# Nanobody substitutions against the Prp protease

The target was ribosomal processing cysteine protease Prp from Aminomonas paucivorans.

Target sequence: MTSVRLFLEAGELVGLEAQGHAGFAPRGRDIVCAAVSVLVQTLELGMEDVIREPSLRIQCDPRKALRRVIWKRSDDPRVTALGETIRLALKAVAEAHPKQVCIVEVERDEANS

Starting nanobody, numbered sequentially along the chain: DVQLQASGGGSVQAGGSLRLSCVASQNVVDGFSVGWYRQVPGSQRERVALILLAAPSYAGSVEGRFTISRDNAKNSIYLQMNNLKPEDSAVYYCRANADGLYWGQGTQVTVSS

Structure prediction before any mutation:
Amino acid sequence: MTSVRLFLEAGELVGLEAQGHAGFAPRGRDIVCAAVSVLVQTLELGMEDVIREPSLRIQCDPRKALRRVIWKRSDDPRVTALGETIRLALKAVAEAHPKQVCIVEVERDEANS
Amino acid sequence: DVQLQASGGGSVQAGGSLRLSCVASQNVVDGFSVGWYRQVPGSQRERVALILLAAPSYAGSVEGRFTISRDNAKNSIYLQMNNLKPEDSAVYYCRANADGLYWGQGTQVTVSS
């Protein structure tokens, strides 16, 4: 089971947290885990290398098999488009494979941020 | 603890070639996203080349001149740099994006006109 928490602010993706081995699973494992891993790393590639979003933070805890990718809400339409694309793709994978991928969307409160 | 050891830098004349090598102390290469980044003093690190799954991608400024490859049996990543230009002068860092983000110590490339 791979768990993905999608962090939203006002309906806009501002990060995710993947737990299980999907975010960094080696090639040749479960094809569903590979799909989640590629989508997460594509999000990282877009944010870090294409957009160069300065608020991006990638946090890993190997002991918990946890990866967190977060950024501050942005007016840059490239950030919005990338985030929505990856969110929809991850949800589609989870819908097609509900026994292997669980997605929860978490609306973040500005007062709690 | 994962360590990446980069080597192969040096000084060359414009138009010359260099081959960079990066050896990982553990398997963070096979099945993972691996790449080369470079940094000029006073600037942010930038992606030069990346392997995501099996498909390499390159920064526009080096496409056609640089080739990234890996040897999974040796836990190694390579960057073949041809037709080098003075603007390629930088410290080159290898990176493995596995259960964490792991960086090599860097190797200096200096291209004189």

All structures and binding effects here were computed, and none was measured.

## Variant 1

Ser57Asn, in the binder's CDR2, had a neutral influence on predicted binding. Neither serine nor asparagine made a lasting contact with the target, which probably left room for either small polar side chain. The starting design remained the parent.

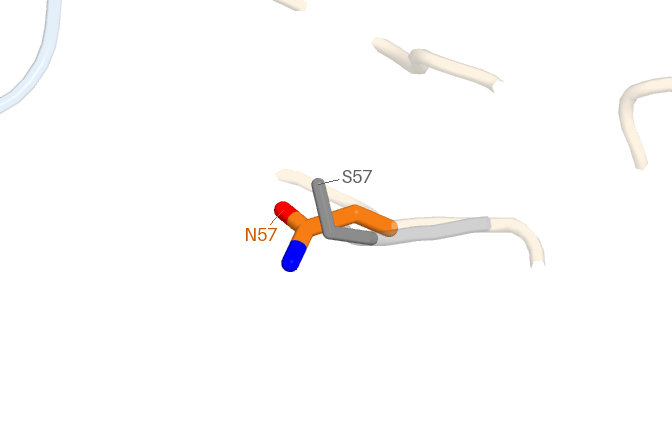
Ser57Asn, with no target residue near enough to draw; close-ups show old side chains in gray, new ones in orange and target residues in blue. Only one of the repeated predictions is pictured each time, with dashes for its possible hydrogen bonds; a bond that most other predictions lack is treated as absent in the text.

## Variant 2

The Gly100Ala variant was predicted to bind about as tightly as the parent. In CDR3, glycine had only grazed target Cys60 and Arg67, whereas alanine rested against Cys60. The added methyl group fitted but brought no clear benefit alone, and it was not kept.

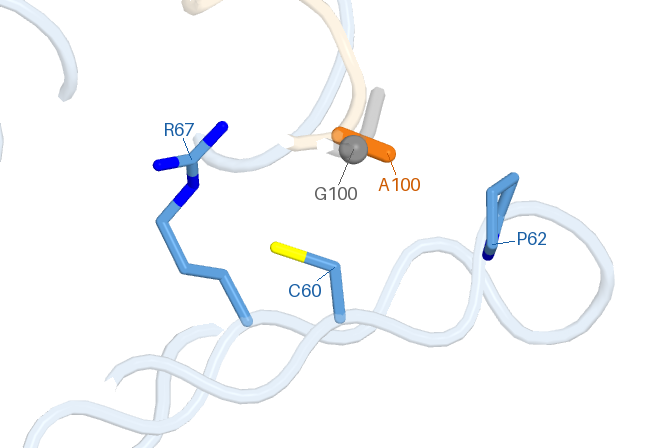
Gly100Ala with target Cys60, Pro62 and Arg67.

## Variant 3

Leu50Phe, Asn97Phe and Gly100Val together sent predicted binding sharply downward. In the parent, binder Leu50 lay against target Leu45, and binder Asn97 hydrogen-bonded to target Glu44 and Arg67. Phenylalanine cannot make those bonds, and all three replacements added bulk. The variant could not be placed reliably, so the cause stayed uncertain.

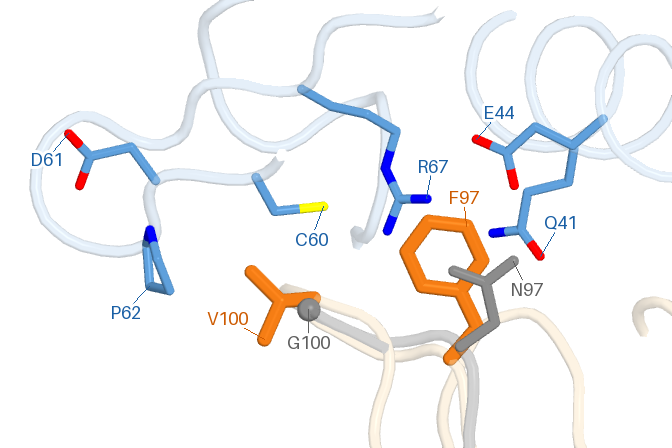
Asn97Phe and Gly100Val overlaid on the parent's pose, with target Gln41, Glu44, Cys60, Asp61, Pro62 and Arg67.

## Variant 4

In this binder, Leu50Val, Asn97Leu and Gly100Asp reduced predicted binding. Leucine is close to asparagine in size but lacks the amide that bonded to target Glu44 and Arg67. Valine shortened the side chain facing target Leu45, and aspartate brought charge near target Cys60. Any of these could have mattered, and no dependable pose emerged. The parent was unchanged.

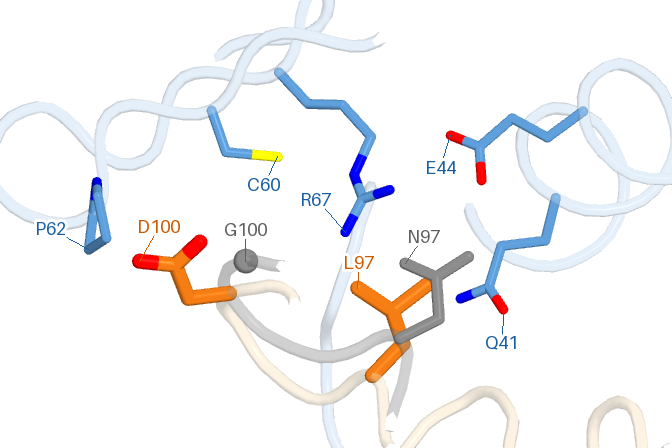
Asn97Leu and Gly100Asp overlaid on the parent's pose, with target Gln41, Glu44, Cys60, Pro62 and Arg67.

## Variant 5

With Leu52Ile, Ser57Asn and Gly100Ala, computed binding came out far stronger than for the parent. Binder position 52, in CDR2, moved from target Gln41 to Leu45, a more natural partner for a hydrocarbon side chain. Binder Ala100 nestled against target Cys60 and Pro62, while Asn57 still had no stable contact.

Elsewhere, binder Phe32 reached target Gln41, Tyr37 gained a hydrogen bond to target Glu48, and Gln44 gained a backbone hydrogen bond with target Arg52. Binder Leu53 left target Val38. Since the other two substitutions had been neutral singly, Leu52Ile was a plausible contributor, but it may have depended on them. All three were carried into the new parent.

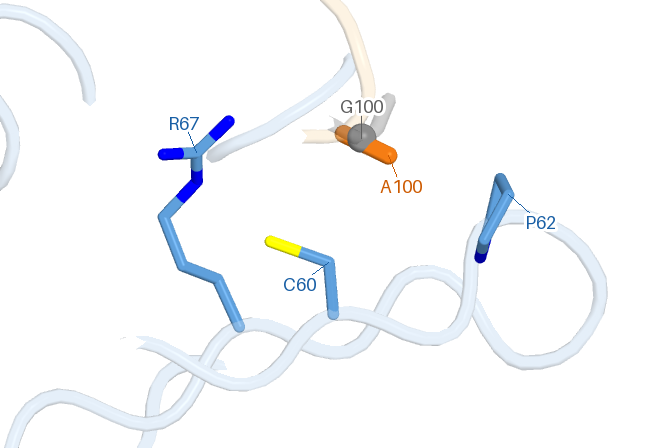
Gly100Ala with target Cys60, Pro62 and Arg67.

## Variant 6

Ile52Pro, Ala100Asn and Leu101Gln strongly disfavored binding in the prediction. The three binder residues had made nonpolar contacts: Ile52 with target Leu45, Ala100 with Cys60 and Pro62, and Leu101 with Ile58. Two amides would suit those surfaces poorly, and proline could distort CDR2, although the pose was too uncertain to confirm either idea.

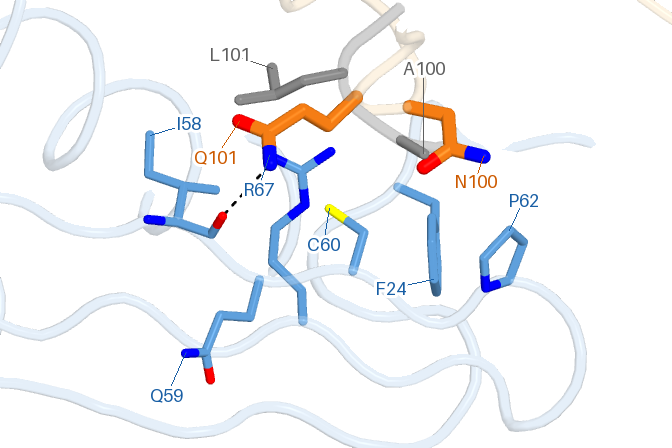
Leu101Gln and Ala100Asn with target Phe24, Ile58, Gln59, Cys60, Pro62 and Arg67.

## Variant 7

The Leu50Val complex was predicted to be held much less tightly than the parent's. Binder Leu50 had only brushed target Leu45 and Asp49, and valine kept no regular contact. The framework also suffered: binder Tyr37 stopped resting on target Asp49, and binder Gln44 and Arg45 lost their backbone hydrogen bonds with target Arg52. Leucine may therefore have supported the neighboring interface in a way that shorter, beta-branched valine could not.

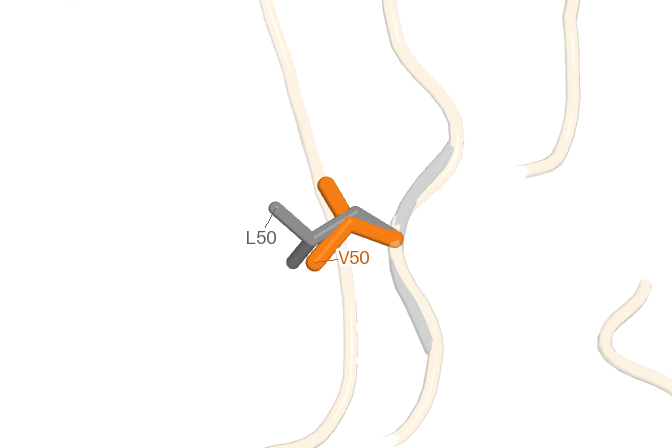
Leu50Val, with the parent overlaid on the new pose and no target residue near enough to draw.

## Variant 8

For Ala54Gly, the direction of predicted binding was upward. Neither residue at this CDR2 position engaged the target steadily, but other contacts shifted. Binder Asp30 met target Pro26, Leu53 met target Phe24, and Asn97 added a hydrogen bond to target Gln41. Binder Tyr37 lost its bond to target Glu48, and Asp99 left target Phe24. Glycine's backbone freedom may have let the loop settle differently. This variant became the parent.

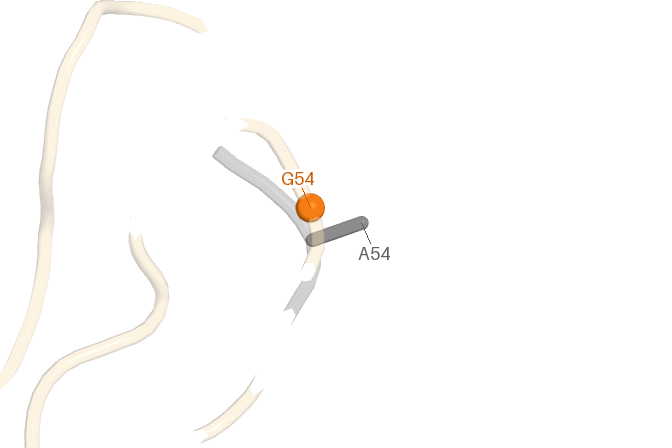
Ala54Gly, with no target residue near enough to draw.

## Variant 9

In this binder, Ile52Leu, Ala55Thr and Ala100Gly greatly reduced computed binding. Leucine at 52 still touched target Leu45, and position 55 stayed clear of the target. Glycine at 100 gave up the snug fit against target Cys60 and Pro62. Binder Asp30 also lost target Pro26, and Phe32 lost target Gln41 and Leu45. The result fitted a joint role for Ile52 and Ala100, though an effect of Thr55 could not be excluded.

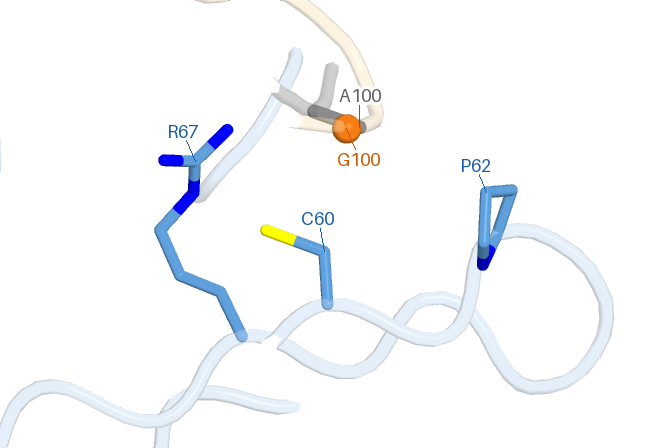
Ala100Gly with target Cys60, Pro62 and Arg67.

## Variant 10

With Gly31Arg, Leu53Tyr and Asn97Gly, predicted binding came out far weaker than for the parent. Binder Gly31, in CDR1, had skimmed target Phe24, and Leu53 had leaned on the same ring, so larger residues may have crowded it. Glycine at 97 removed the amide that bonded to target Gln41, Glu44 and Arg67. No trustworthy pose was available to separate these effects.

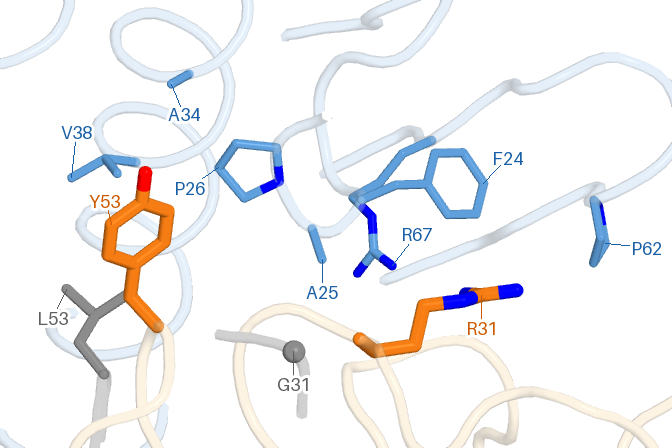
Leu53Tyr and Gly31Arg with target Phe24, Ala25, Pro26, Ala34, Val38, Pro62 and Arg67.

## Variant 11

Asn27Thr, Asp99Ser and Tyr102Pro heavily disfavored predicted binding and left the binder's placement unresolved. In the parent, binder Asn27 had no persistent contact, Asp99 sat against target Pro62, and Tyr102 just reached that proline. A shorter side chain at 99 and a backbone constraint at 102 might both have unsettled CDR3.

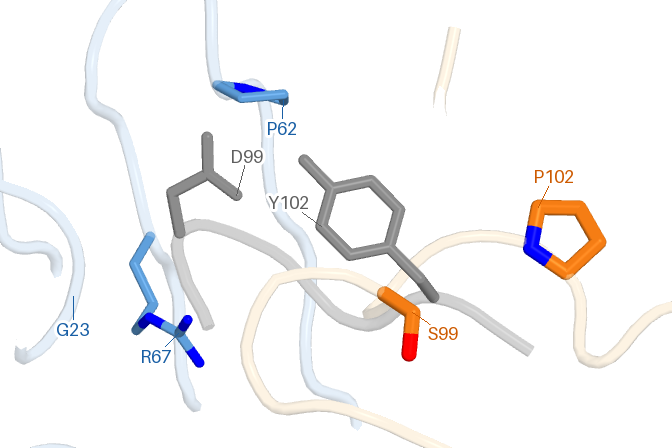
Asp99Ser and Tyr102Pro overlaid on the parent's pose, with target Gly23, Pro62 and Arg67.

## Variant 12

The variant carrying Asn27Ser, Arg95Thr and Ala100Ser was predicted to bind far less tightly than the parent. Threonine, short and neutral, could not replace the salt bridge from binder Arg95 to target Glu48. Serine at 100 added a hydroxyl where a methyl had met target Cys60 and Pro62, while position 27 had no steady contact to lose. The missing salt bridge was a reasonable suspect, but it was not isolated and the pose was unreliable.

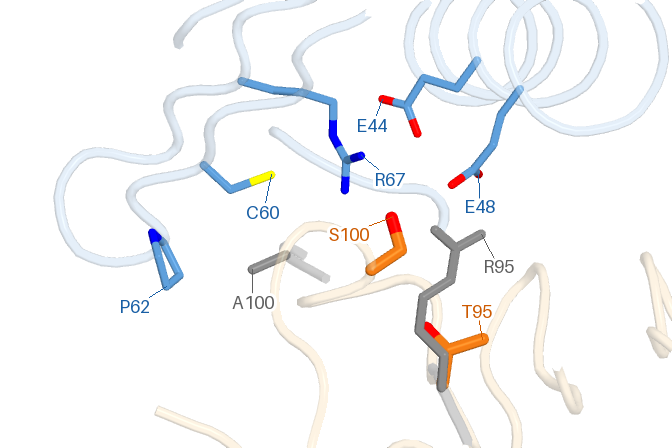
Ala100Ser and Arg95Thr overlaid on the parent's pose, with target Glu44, Glu48, Cys60, Pro62 and Arg67.

## Variant 13

Asp99Gly moved predicted binding steeply downward. Binder position 99 traded its contact with target Pro62 for a backbone hydrogen bond with target Arg67, and binder Gln44 gained a bond to the backbone of target Arg52. However, binder Asp30, Phe32 and Leu53 lost target Pro26, Leu45 and Phe24, respectively. The aspartate may have helped hold all three loops in position, and the new hydrogen bonds apparently did not compensate.

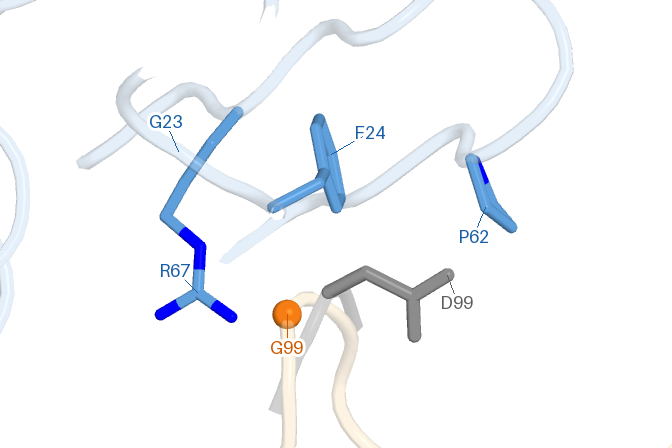
Asp99Gly with target Gly23, Phe24, Pro62 and Arg67.

## Variant 14

In this binder, Tyr102His markedly reduced predicted binding, and no convincing pose remained. Tyrosine's glancing contact with target Pro62 did not explain so large an effect. Its larger ring may have supported the shape of CDR3.

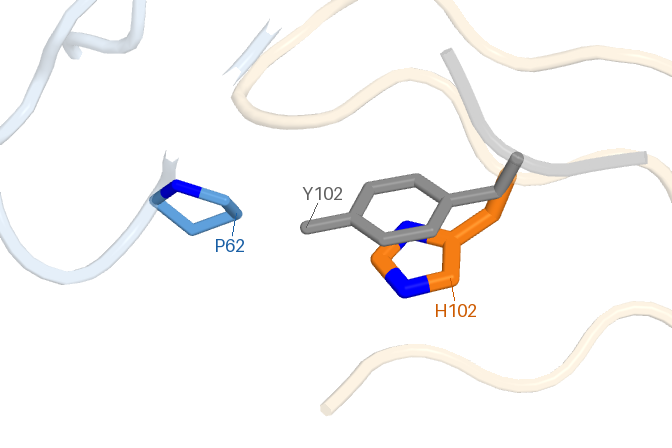
Tyr102His with target Pro62.

## Variant 15

With Phe32Tyr, Ile52Tyr and Asp99Gly, modelled binding came out much weaker than for the parent. Binder Phe32 had lain against target Gln41 and Leu45, with Ile52 also on Leu45, so two tyrosines may have made this patch too crowded or polar. The pose was uncertain, however, and Asp99Gly alone had already caused a large predicted loss.

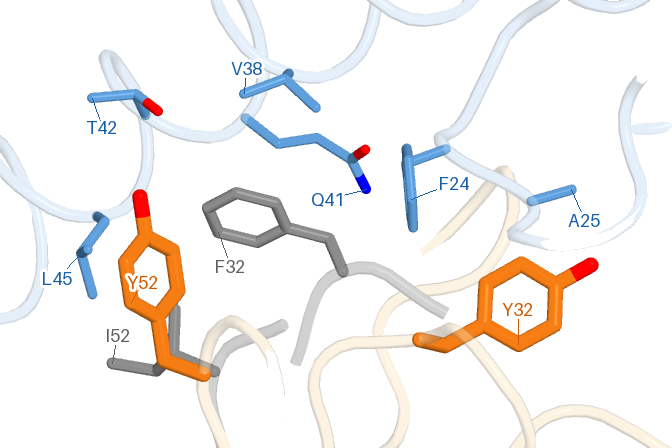
Phe32Tyr and Ile52Tyr overlaid on the parent's pose, with target Phe24, Ala25, Val38, Gln41, Thr42 and Leu45.

## Variant 16

Phe32His, in CDR1, strongly disfavored computed binding. Histidine touched target Ala25 in place of phenylalanine's partners, Gln41 and Leu45. Binder Asp99 regained target Phe24, but Leu53 lost it, Asp30 lost target Pro26, and Asn97 lost its bond to target Gln41. The smaller, more polar ring probably suited the helix surface less well, letting nearby contacts slip.

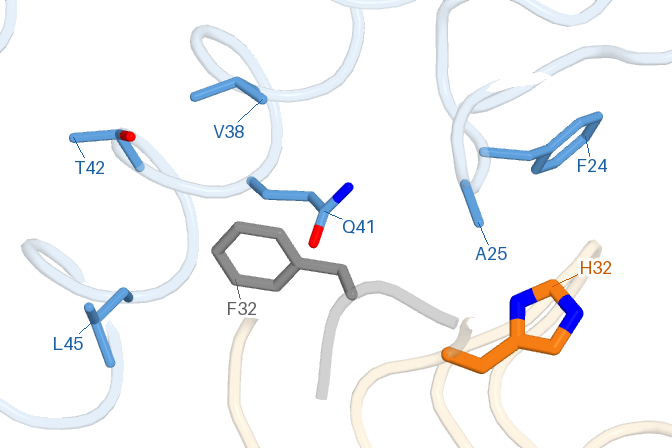
Phe32His with target Phe24, Ala25, Val38, Gln41, Thr42 and Leu45.

## Variant 17

The complex with Gly31Leu, Leu50Trp and Asp99Ala was predicted to be far less tight than the parent's. Bulk was added where binder Gly31 had lightly touched target Phe24 and where Leu50 had bordered target Leu45 and Asp49. Alanine shortened the side chain that met target Pro62. Crowding and lost loop support were both possible, but the binder's position could not be established.

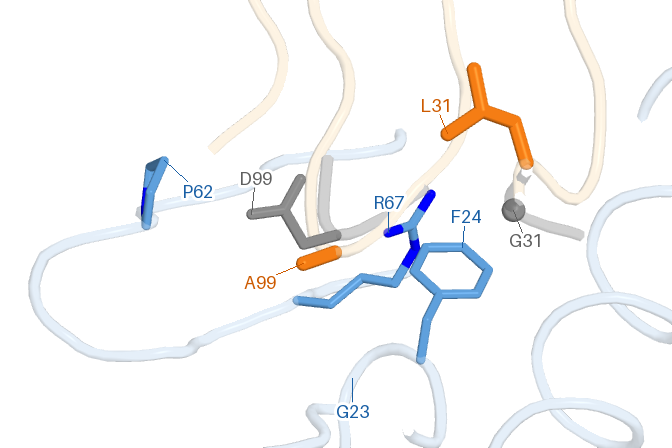
Asp99Ala and Gly31Leu with target Gly23, Phe24, Pro62 and Arg67.

## Variant 18

For Asn27Asp, predicted binding went downward. Neither side chain at this CDR1 position held a consistent contact with the target, so the contacts offered no explanation for the cost of the added negative charge. The parent was retained.

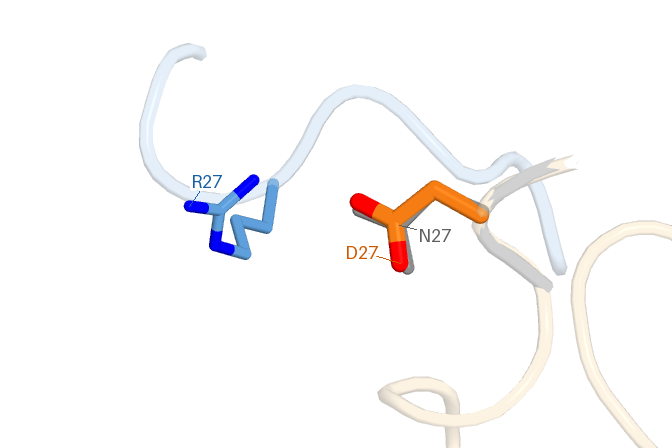
Binder Asn27Asp with target Arg27.

## Variant 19

In this binder, Gly31Ser, Asn97Gln and Tyr102Asp greatly reduced predicted binding. Glutamine kept the amide of binder Asn97, but its extra length may have misaligned the bonds to target Gln41, Glu44 and Arg67. Serine added a side chain near target Phe24, and aspartate removed the ring beside target Pro62. With no firm pose, none could be singled out.

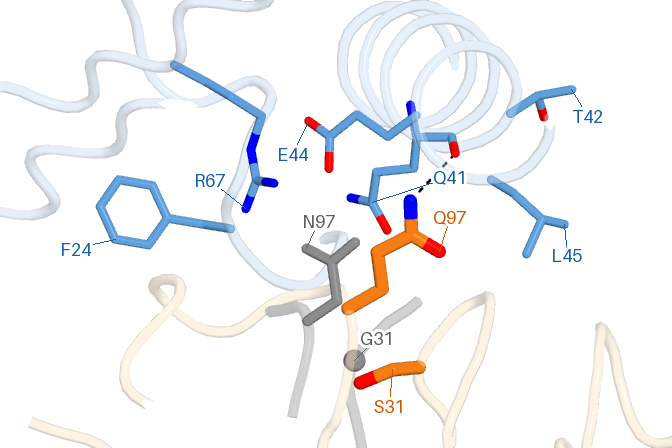
Asn97Gln and Gly31Ser with target Phe24, Gln41, Thr42, Glu44, Leu45 and Arg67.

## The final design and what the target favors

Variant 8 was the best overall, carrying Leu52Ile, Ala54Gly, Ser57Asn and Gly100Ala. It had a confidently modelled interface and was predicted to bind far better than the starting nanobody.

Final sequence: DVQLQASGGGSVQAGGSLRLSCVASQNVVDGFSVGWYRQVPGSQRERVALIILGAPNYAGSVEGRFTISRDNAKNSIYLQMNNLKPEDSAVYYCRANADALYWGQGTQVTVSS

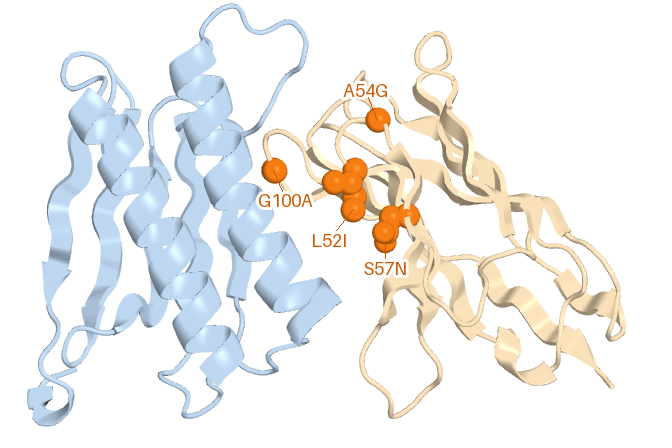
The final complex, with the target in pale blue, the binder in pale orange and side chains that differ from the start as orange spheres.

The predictions favored nonpolar side chains of the right size. Binder Phe32 and Ile52 covered target Leu45, Leu53 met target Phe24, and Leu101 met target Ile58. A small alanine at binder position 100 fitted against target Cys60 and Pro62, though its benefit appeared only in combination.

They also favored keeping the polar contacts. The short amide of binder Asn97 bonded to target Gln41, Glu44 and Arg67, with the Ala98 backbone also engaging Gln41 and Arg67. Positively charged binder Arg95 paired with target Glu48. Every variant that replaced Asn97 or Arg95 fared worse, always alongside other substitutions. In the framework, binder Tyr37 and Arg47 met target Asp49, while Gln44 and Arg45 made backbone hydrogen bonds with target Arg52.

Residues with little direct contact mattered too: the predictions preferred glycine at binder position 54, leucine at 50 and tyrosine at 102. The clearest substitutions to avoid were Phe32His, Leu50Val, Asp99Gly and Tyr102His, each with a large predicted loss on its own, followed by Asn27Asp. Added bulk at binder positions 31, 50, 52 and 53, or polarity at 100 and 101, also looked unfavorable, though that evidence came only from combined substitutions.